Interviewer: The target is a dinitrogenase iron-molybdenum cofactor biosynthesis domain-containing protein from Eubacteriales.

Its sequence is: MYIAVAADGKNLDSKVSDEFERCLYLLIVNMNDLSFTVIKNDNLSERASAENLASAVLSYNCEALITGDIRPLAFNILADAYVTRLFGADSSVKNALELMEKGSLKIIKNYDGTEKCSGHHH

The starting minibinder, 69 residues long, is: QLRRRKVDKRYIMLQQANIVQNAAPKGLSEDEAEEMVQEFLSEFPLDEEEAEKHTELGLEFIEQLYGDQ

The two are predicted to dock like this:
Amino acid sequence: MYIAVAADGKNLDSKVSDEFERCLYLLIVNMNDLSFTVIKNDNLSERASAENLASAVLSYNCEALITGDIRPLAFNILADAYVTRLFGADSSVKNALELMEKGSLKIIKNYDGTEKCSGHHH
Amino acid sequence: QLRRRKVDKRYIMLQQANIVQNAAPKGLSEDEAEEMVQEFLSEFPLDEEEAEKHTELGLEFIEQLYGDQ
Repeated sequence: MYIAVAADGKNLDSKVSDEFERCLYLLIVNMNDLSFTVIKNDNLSERASAENLASAVLSYNCEALITGDIRPLAFNILADAYVTRLFGADSSVKNALELMEKGSLKIIKNYDGTEKCSGHHH
Repeated sequence: QLRRRKVDKRYIMLQQANIVQNAAPKGLSEDEAEEMVQEFLSEFPLDEEEAEKHTELGLEFIEQLYGDQ
């Protein structure tokens, strides 16, 4: 089982990135042995990052992505491919993976229409 | 009664989350999402304790998505 994690560093002690498209690295973690591949995000543009990072998640057949906020383009690419999207931004990669195994990470809602806080429309 | 380790519990949990996470954008009701999760779980040879645990996790994901009032 492979899990993708958007990270601000190259290892499991790194923080989960607050924003998927602006992460420094994408870590592809094998949950059987915690080995992982590091994919550098070139961050050339929000659109290019969204497409390239989401494509990497799909190419490794990841079951889920752990990240902070995620913009609609990448969110929908992953949704259409049945990749679960989980919020983990307040944790290290390692801690977020532990929380995920417990079912304790929150699912990321579709934020095109997910804003439920009235008056947040500014 | 001793095994069941054949099925990856992480996979079952993540797939329940995926079903629920995708249901509202597709216009499914809370009852329809619950039915999809239960149908998914029925595909696995879960004993009573496993079935209860996974059912509870699925209901928690449903509450996250549909529980705003």

Where do they meet?

Designer: The binder's first helix lies across a surface that includes target Met1, Ala64, Thr84, Arg85, Met100 and Glu101. Its third helix meets the target loop carrying Lys106, Ile107 and Lys109. All these structures are predicted, and every change in binding is computed rather than measured.

Interviewer: Call the best design so far the parent sequence. Imagine a version differing only by Leu14Ser. How does its affinity compare?

Designer: It is predicted to be lower. Leu14, on the binder's first helix, rests against target Met1, Glu63, Ala64 and Met100. Serine's side chain hydrogen-bonds to target Glu63 and Thr84 but loses the three nonpolar neighbors. The new bonds apparently cannot replace that hydrophobic packing.

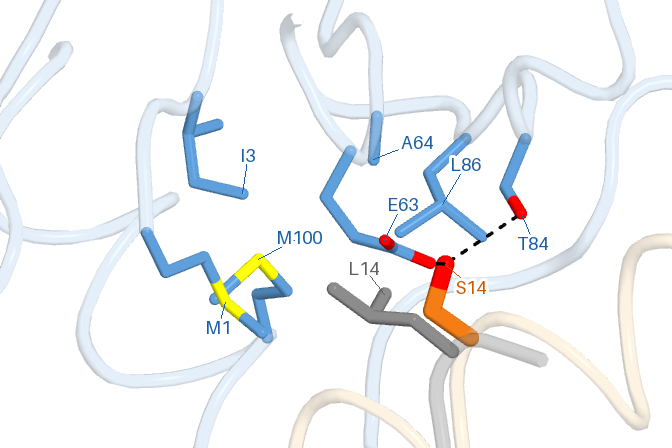
Leu14Ser, with the old side chain gray, the new one orange, and target residues including Met1, Glu63, Thr84 and Met100 blue. The close-ups each come from a single predicted structure, whose polar contacts are dashed; only those that persist from model to model count as bonds in the text.

Interviewer: Might Gln64Ile bind more poorly?

Designer: Yes, poorer binding is expected. On the third helix, binder Gln64 lies against target Lys106 and Ile107 and hydrogen-bonds to the Ile107 backbone. Isoleucine loses these contacts, and a new salt bridge from binder Asp68 to target Lys109 seems too little compensation.

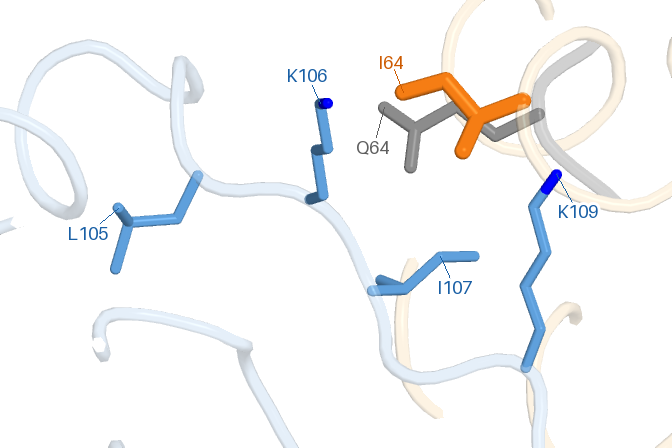
Gln64Ile beside target Lys106, Ile107 and Lys109.

Interviewer: Is Leu65Asp an upgrade?

Designer: No, a predicted downgrade. Binder Leu65, also on the third helix, leans on target Lys109. Aspartate forms no salt bridge with that lysine and touches target Ile107 instead, while binder Gln64 loses its packing there. A charge beside that nonpolar side chain may be costly.

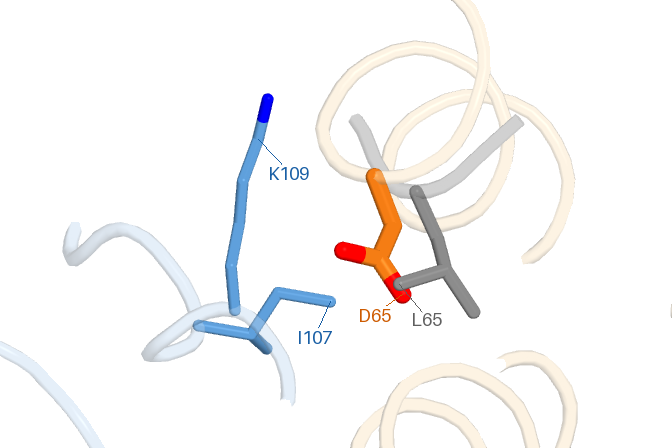
Leu65Asp with target Ile107 and Lys109.

Interviewer: True or false: Leu14Trp would favor binding.

Designer: False; it is predicted to disfavor binding. Tryptophan keeps target Met100, bonds to its backbone and reaches Leu86, Gly103 and Leu105, but leaves Met1, Glu63 and Ala64. Binder Met13 also loses target Met100, while binder Pro25 gains target Tyr111. The large ring probably cannot sit where leucine does.

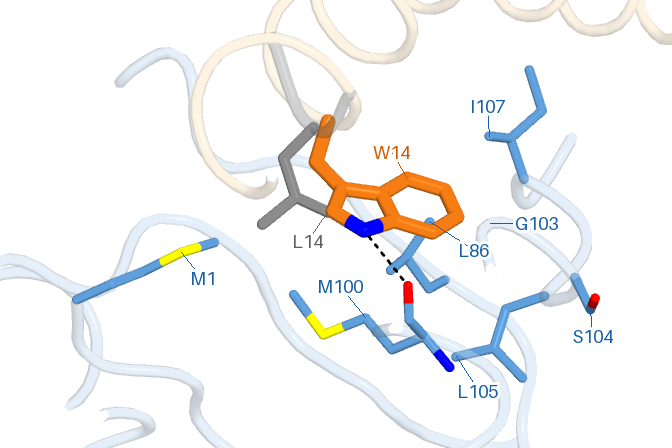
Leu14Trp among target Met1, Leu86, Met100, Gly103 and Leu105.

Interviewer: Is Tyr11Leu a favorable change?

Designer: It is computed to be neutral, so the parent sequence stays. Tyr11, on the binder's first helix, touches target Met1 and Glu63. Leucine keeps only Glu63, suggesting that the aromatic ring adds little.

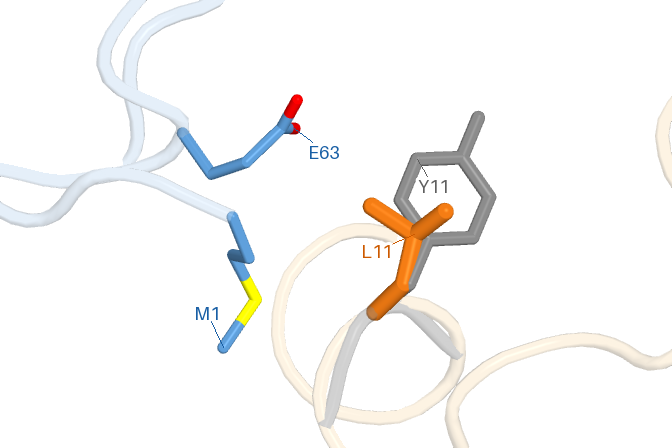
Tyr11Leu next to target Met1 and Glu63.

Interviewer: Suppose the only mutation is Gln21Tyr. What happens to affinity?

Designer: Predicted affinity is far lower. From the first helix, binder Gln21 hydrogen-bonds to the backbones of target Arg85 and Ile108 and to the Arg85 side chain, while nestling against Arg85 and Ile107. The tyrosine design has no reliable bound structure, so I can only infer that a ring cannot replace an amide that both donates and accepts hydrogen bonds.

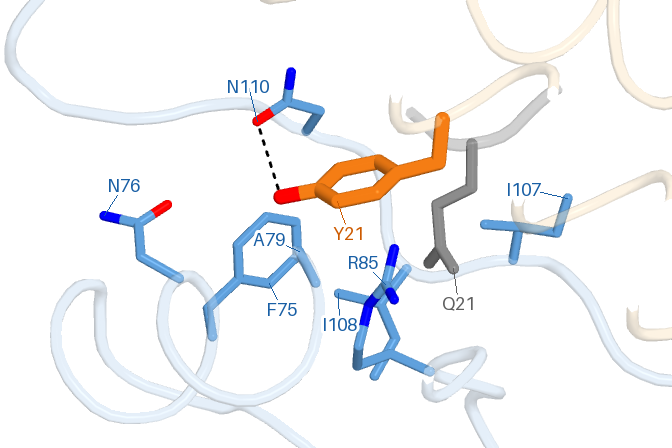
Gln21Tyr with target Phe75, Arg85, Ile107 and Ile108.

Interviewer: Might Gln21Leu weaken binding?

Designer: Yes, much weaker binding is expected. This design cannot be placed on the target with confidence either. Leucine is near glutamine's size, but its side chain makes no hydrogen bonds, which points to lost polar bonding rather than bulk alone.

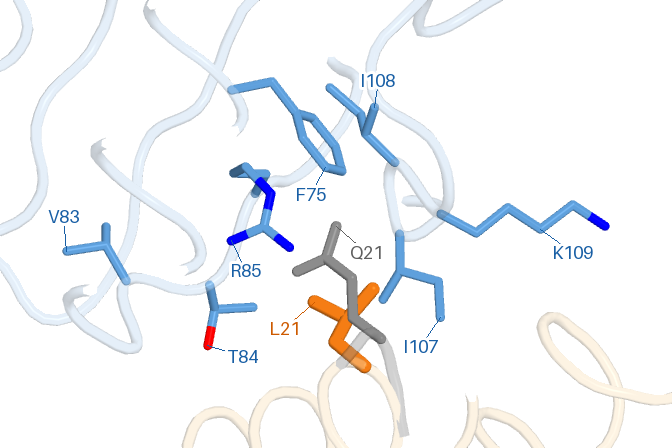
Gln21Leu with target Thr84, Arg85, Ile107 and Ile108.

Interviewer: Does Leu65Ala count as an upgrade?

Designer: Yes, a predicted upgrade, and it becomes the parent sequence. Where leucine presses on target Lys109, alanine only grazes it and Ile107, and binder Pro25 now meets target Asn110. A small, uncharged side chain may let the binder settle differently without the cost of aspartate's charge, though the local contacts alone don't explain the gain.

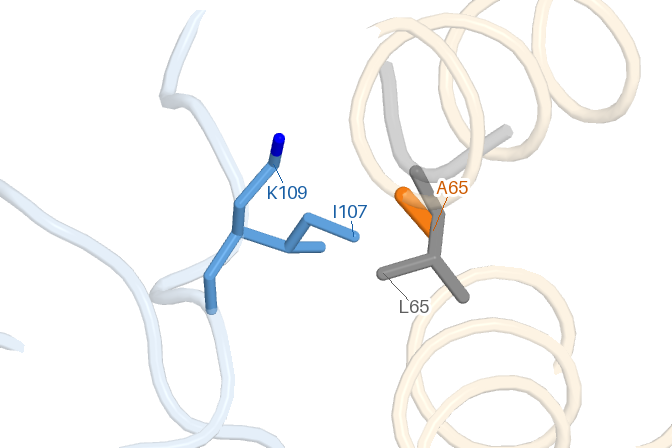
Leu65Ala beside target Ile107 and Lys109.

Interviewer: True or false: on that new parent sequence, Gln64Met would favor binding.

Designer: False; modelled binding weakens. Methionine preserves the packing against target Lys106 and Ile107, and its backbone bonds to Lys109, but the hydrogen bond to the Ile107 backbone disappears. Isoleucine loses that bond too, so the amide probably matters.

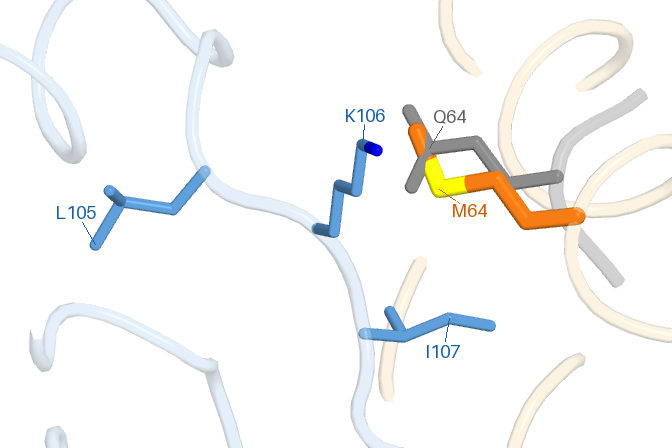
Gln64Met with target Leu105, Lys106 and Ile107.

Interviewer: Could you say whether Asp68Trp is favorable?

Designer: Neither favorable nor harmful in the prediction, and it isn't kept. Position 68 is in a loop at the binder's end, where neither side chain makes lasting contact with the target.

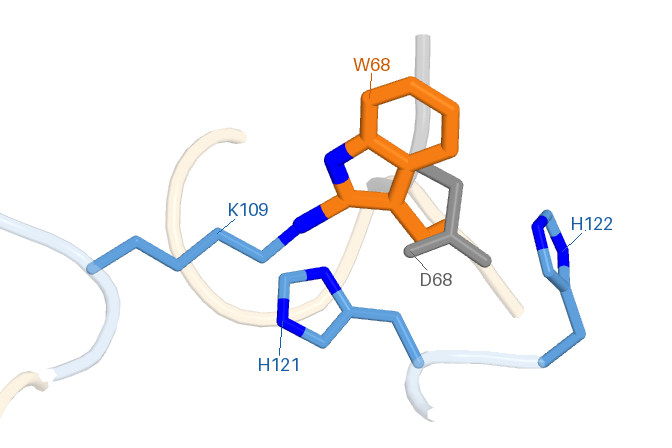
Asp68Trp with target Lys109, His121 and His122.

Interviewer: Picture the parent sequence with Arg10Tyr. How does affinity compare?

Designer: Computed affinity is lower. Arg10, on the binder's first helix, forms a salt bridge with target Glu101 and a hydrogen bond to the Met31 backbone. Tyrosine keeps the packing against target Met1 and Glu101 and hydrogen-bonds to the latter. Losing the charge pair and the backbone bond is the likely cost.

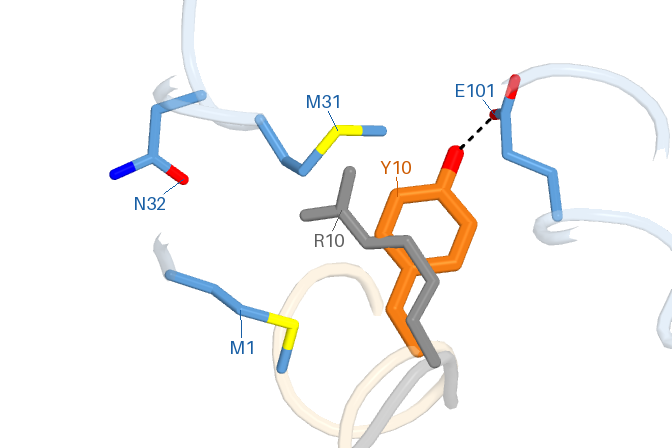
Arg10Tyr near target Met1, Met31 and Glu101.

Interviewer: Would you expect Gln21Lys to bind more poorly?

Designer: Yes, far poorer binding is predicted. No trustworthy bound arrangement emerges. Lysine is long and polar, but its side chain only donates hydrogen bonds and would bring positive charge near target Arg85. Like tyrosine and leucine, it presumably cannot reproduce glutamine's bonding pattern.

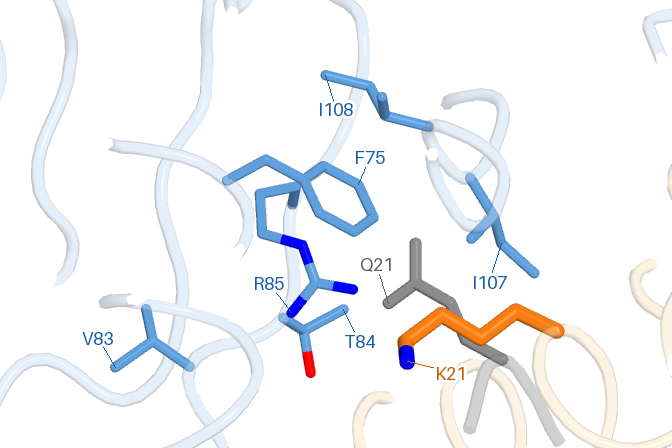
Gln21Lys with target Arg85, Ile107 and Ile108.

Interviewer: Is Pro25Leu an upgrade?

Designer: Yes, a modelled upgrade, and it joins Leu65Ala in the parent sequence. Binder Pro25, on the first helix, touches target Asn110; leucine keeps that and reaches Phe75, a good hydrophobic partner. Binder Asn18 and Asn22 also gain hydrogen bonds to the backbones of target Val83 and Ala79, respectively. Both the added packing and the removal of proline from a helix may contribute.

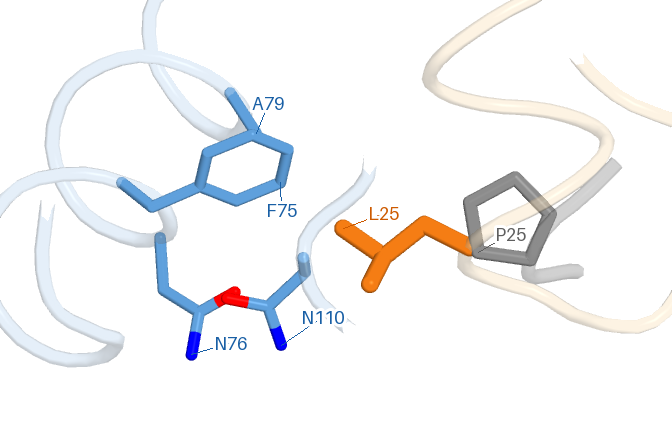
Pro25Leu among target Phe75, Ala79 and Asn110.

Interviewer: True or false: Leu14His would help binding.

Designer: False; it is predicted to disfavor binding strongly. In this parent sequence, binder Leu14 sits against target Met1, Ala64 and Met100. The histidine design has no dependable placement to inspect, but a polar ring likely suits that patch poorly. Together with serine and tryptophan, it suggests that both shape and hydrophobicity count here.

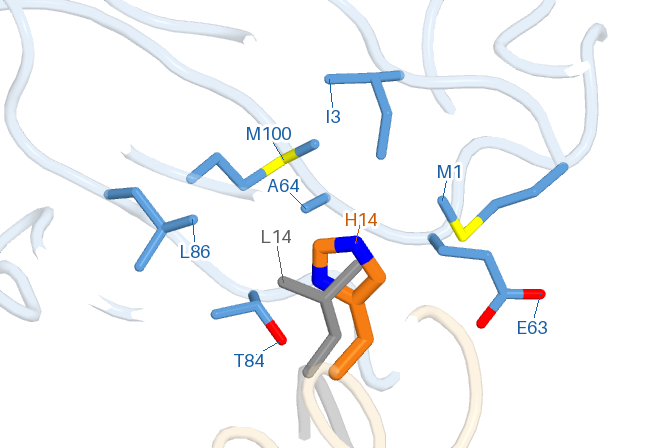
Leu14His with target Met1, Ala64, Thr84 and Met100.

Interviewer: Would Tyr11Ile be favorable?

Designer: It is predicted to be neutral, so tyrosine stays. Binder Tyr11 now touches only target Glu63. Isoleucine touches target Met1 instead, while binder Leu14 picks up Glu63. The exchange looks even, consistent with a tolerant position.

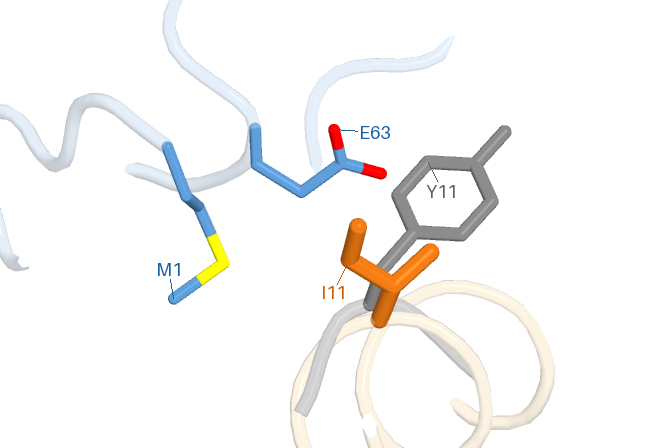
Tyr11Ile beside target Met1 and Glu63.

Interviewer: Imagine adding only Asn18Ala. Where does affinity stand?

Designer: Higher in the prediction, and the mutation is carried forward. Asn18, on the binder's first helix, touches target Tyr82 and hydrogen-bonds to the backbones of Tyr82 and Val83. Alanine gives up those bonds and fits against target Tyr82 and Thr84. Binder Leu14 gains packing against Thr84, as do binder Ile19 and Asn22 against Tyr82. A small, helix-friendly residue plausibly lets its neighbors close in.

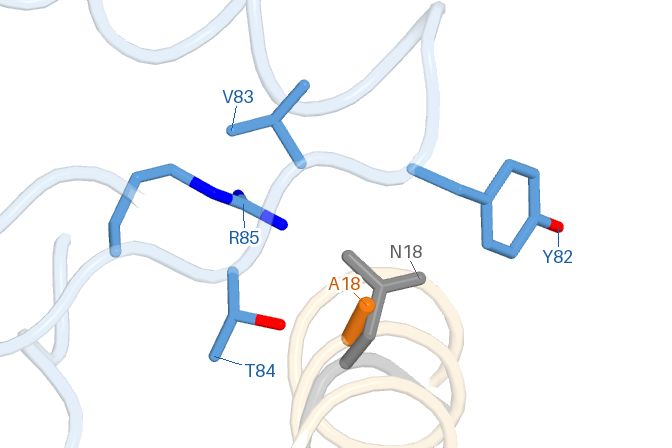
Asn18Ala with target Tyr82, Val83 and Thr84.

Interviewer: Might Val7Asp bind more poorly?

Designer: No; predicted binding is similar, and valine stays. Binder Val7, in a loop before the first helix, has no consistent target contact, and aspartate merely brushes target Met1 and Asn32. Binder Arg10 gains target Met31, while binder Met13 and Leu14 lose target Gly103 and Met1, respectively, with no apparent net benefit.

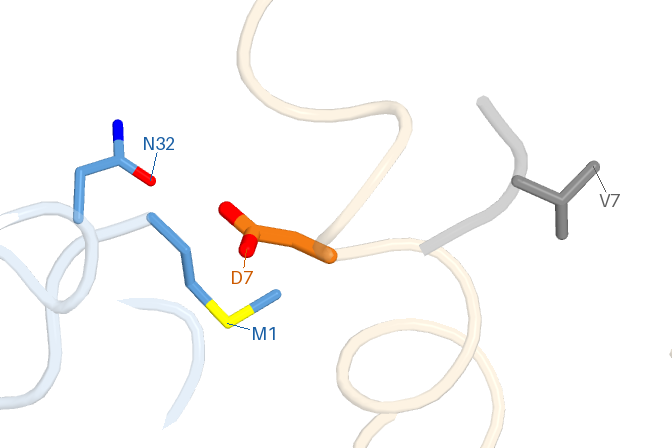
Val7Asp near target Met1 and Asn32, with the old binder laid onto the new pose.

Interviewer: Which design is best overall?

Designer: Asn18Ala/Pro25Leu/Leu65Ala, which is predicted to bind far better than the starting design, with a confidently modelled interface.

Its sequence is: QLRRRKVDKRYIMLQQAAIVQNAALKGLSEDEAEEMVQEFLSEFPLDEEEAEKHTELGLEFIEQAYGDQ

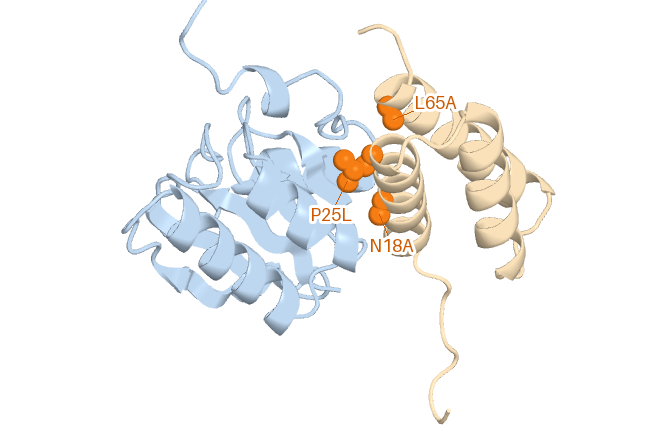
The whole final complex, target pale blue and binder pale orange, with the Asn18Ala/Pro25Leu/Leu65Ala side chains as orange spheres.

Interviewer: What does this target want from a binder?

Designer: The predictions favor keeping two anchors on the binder's first helix: glutamine at 21, bonding to target Arg85 and the Ile108 backbone, and leucine at 14, against target Met1, Ala64 and Met100. They also favor arginine at binder position 10, paired with target Glu101, and glutamine at 64, bonding to the target's Ile107 backbone.

Around these, they prefer a hydrophobic leucine at binder position 25, reaching target Phe75, and small alanines at 18 and 65, which may make room for neighboring contacts. Binder positions 7, 11 and 68 appear indifferent to the replacements tried.

They argue against replacing the amides at 21 and 64, removing the positive charge at 10, placing aspartate at 65, or putting a polar or oversized residue at 14. Hydrogen bonds need judging position by position: the predictions reward them at 21 and 64, but favor close nonpolar fit at 14 and 18.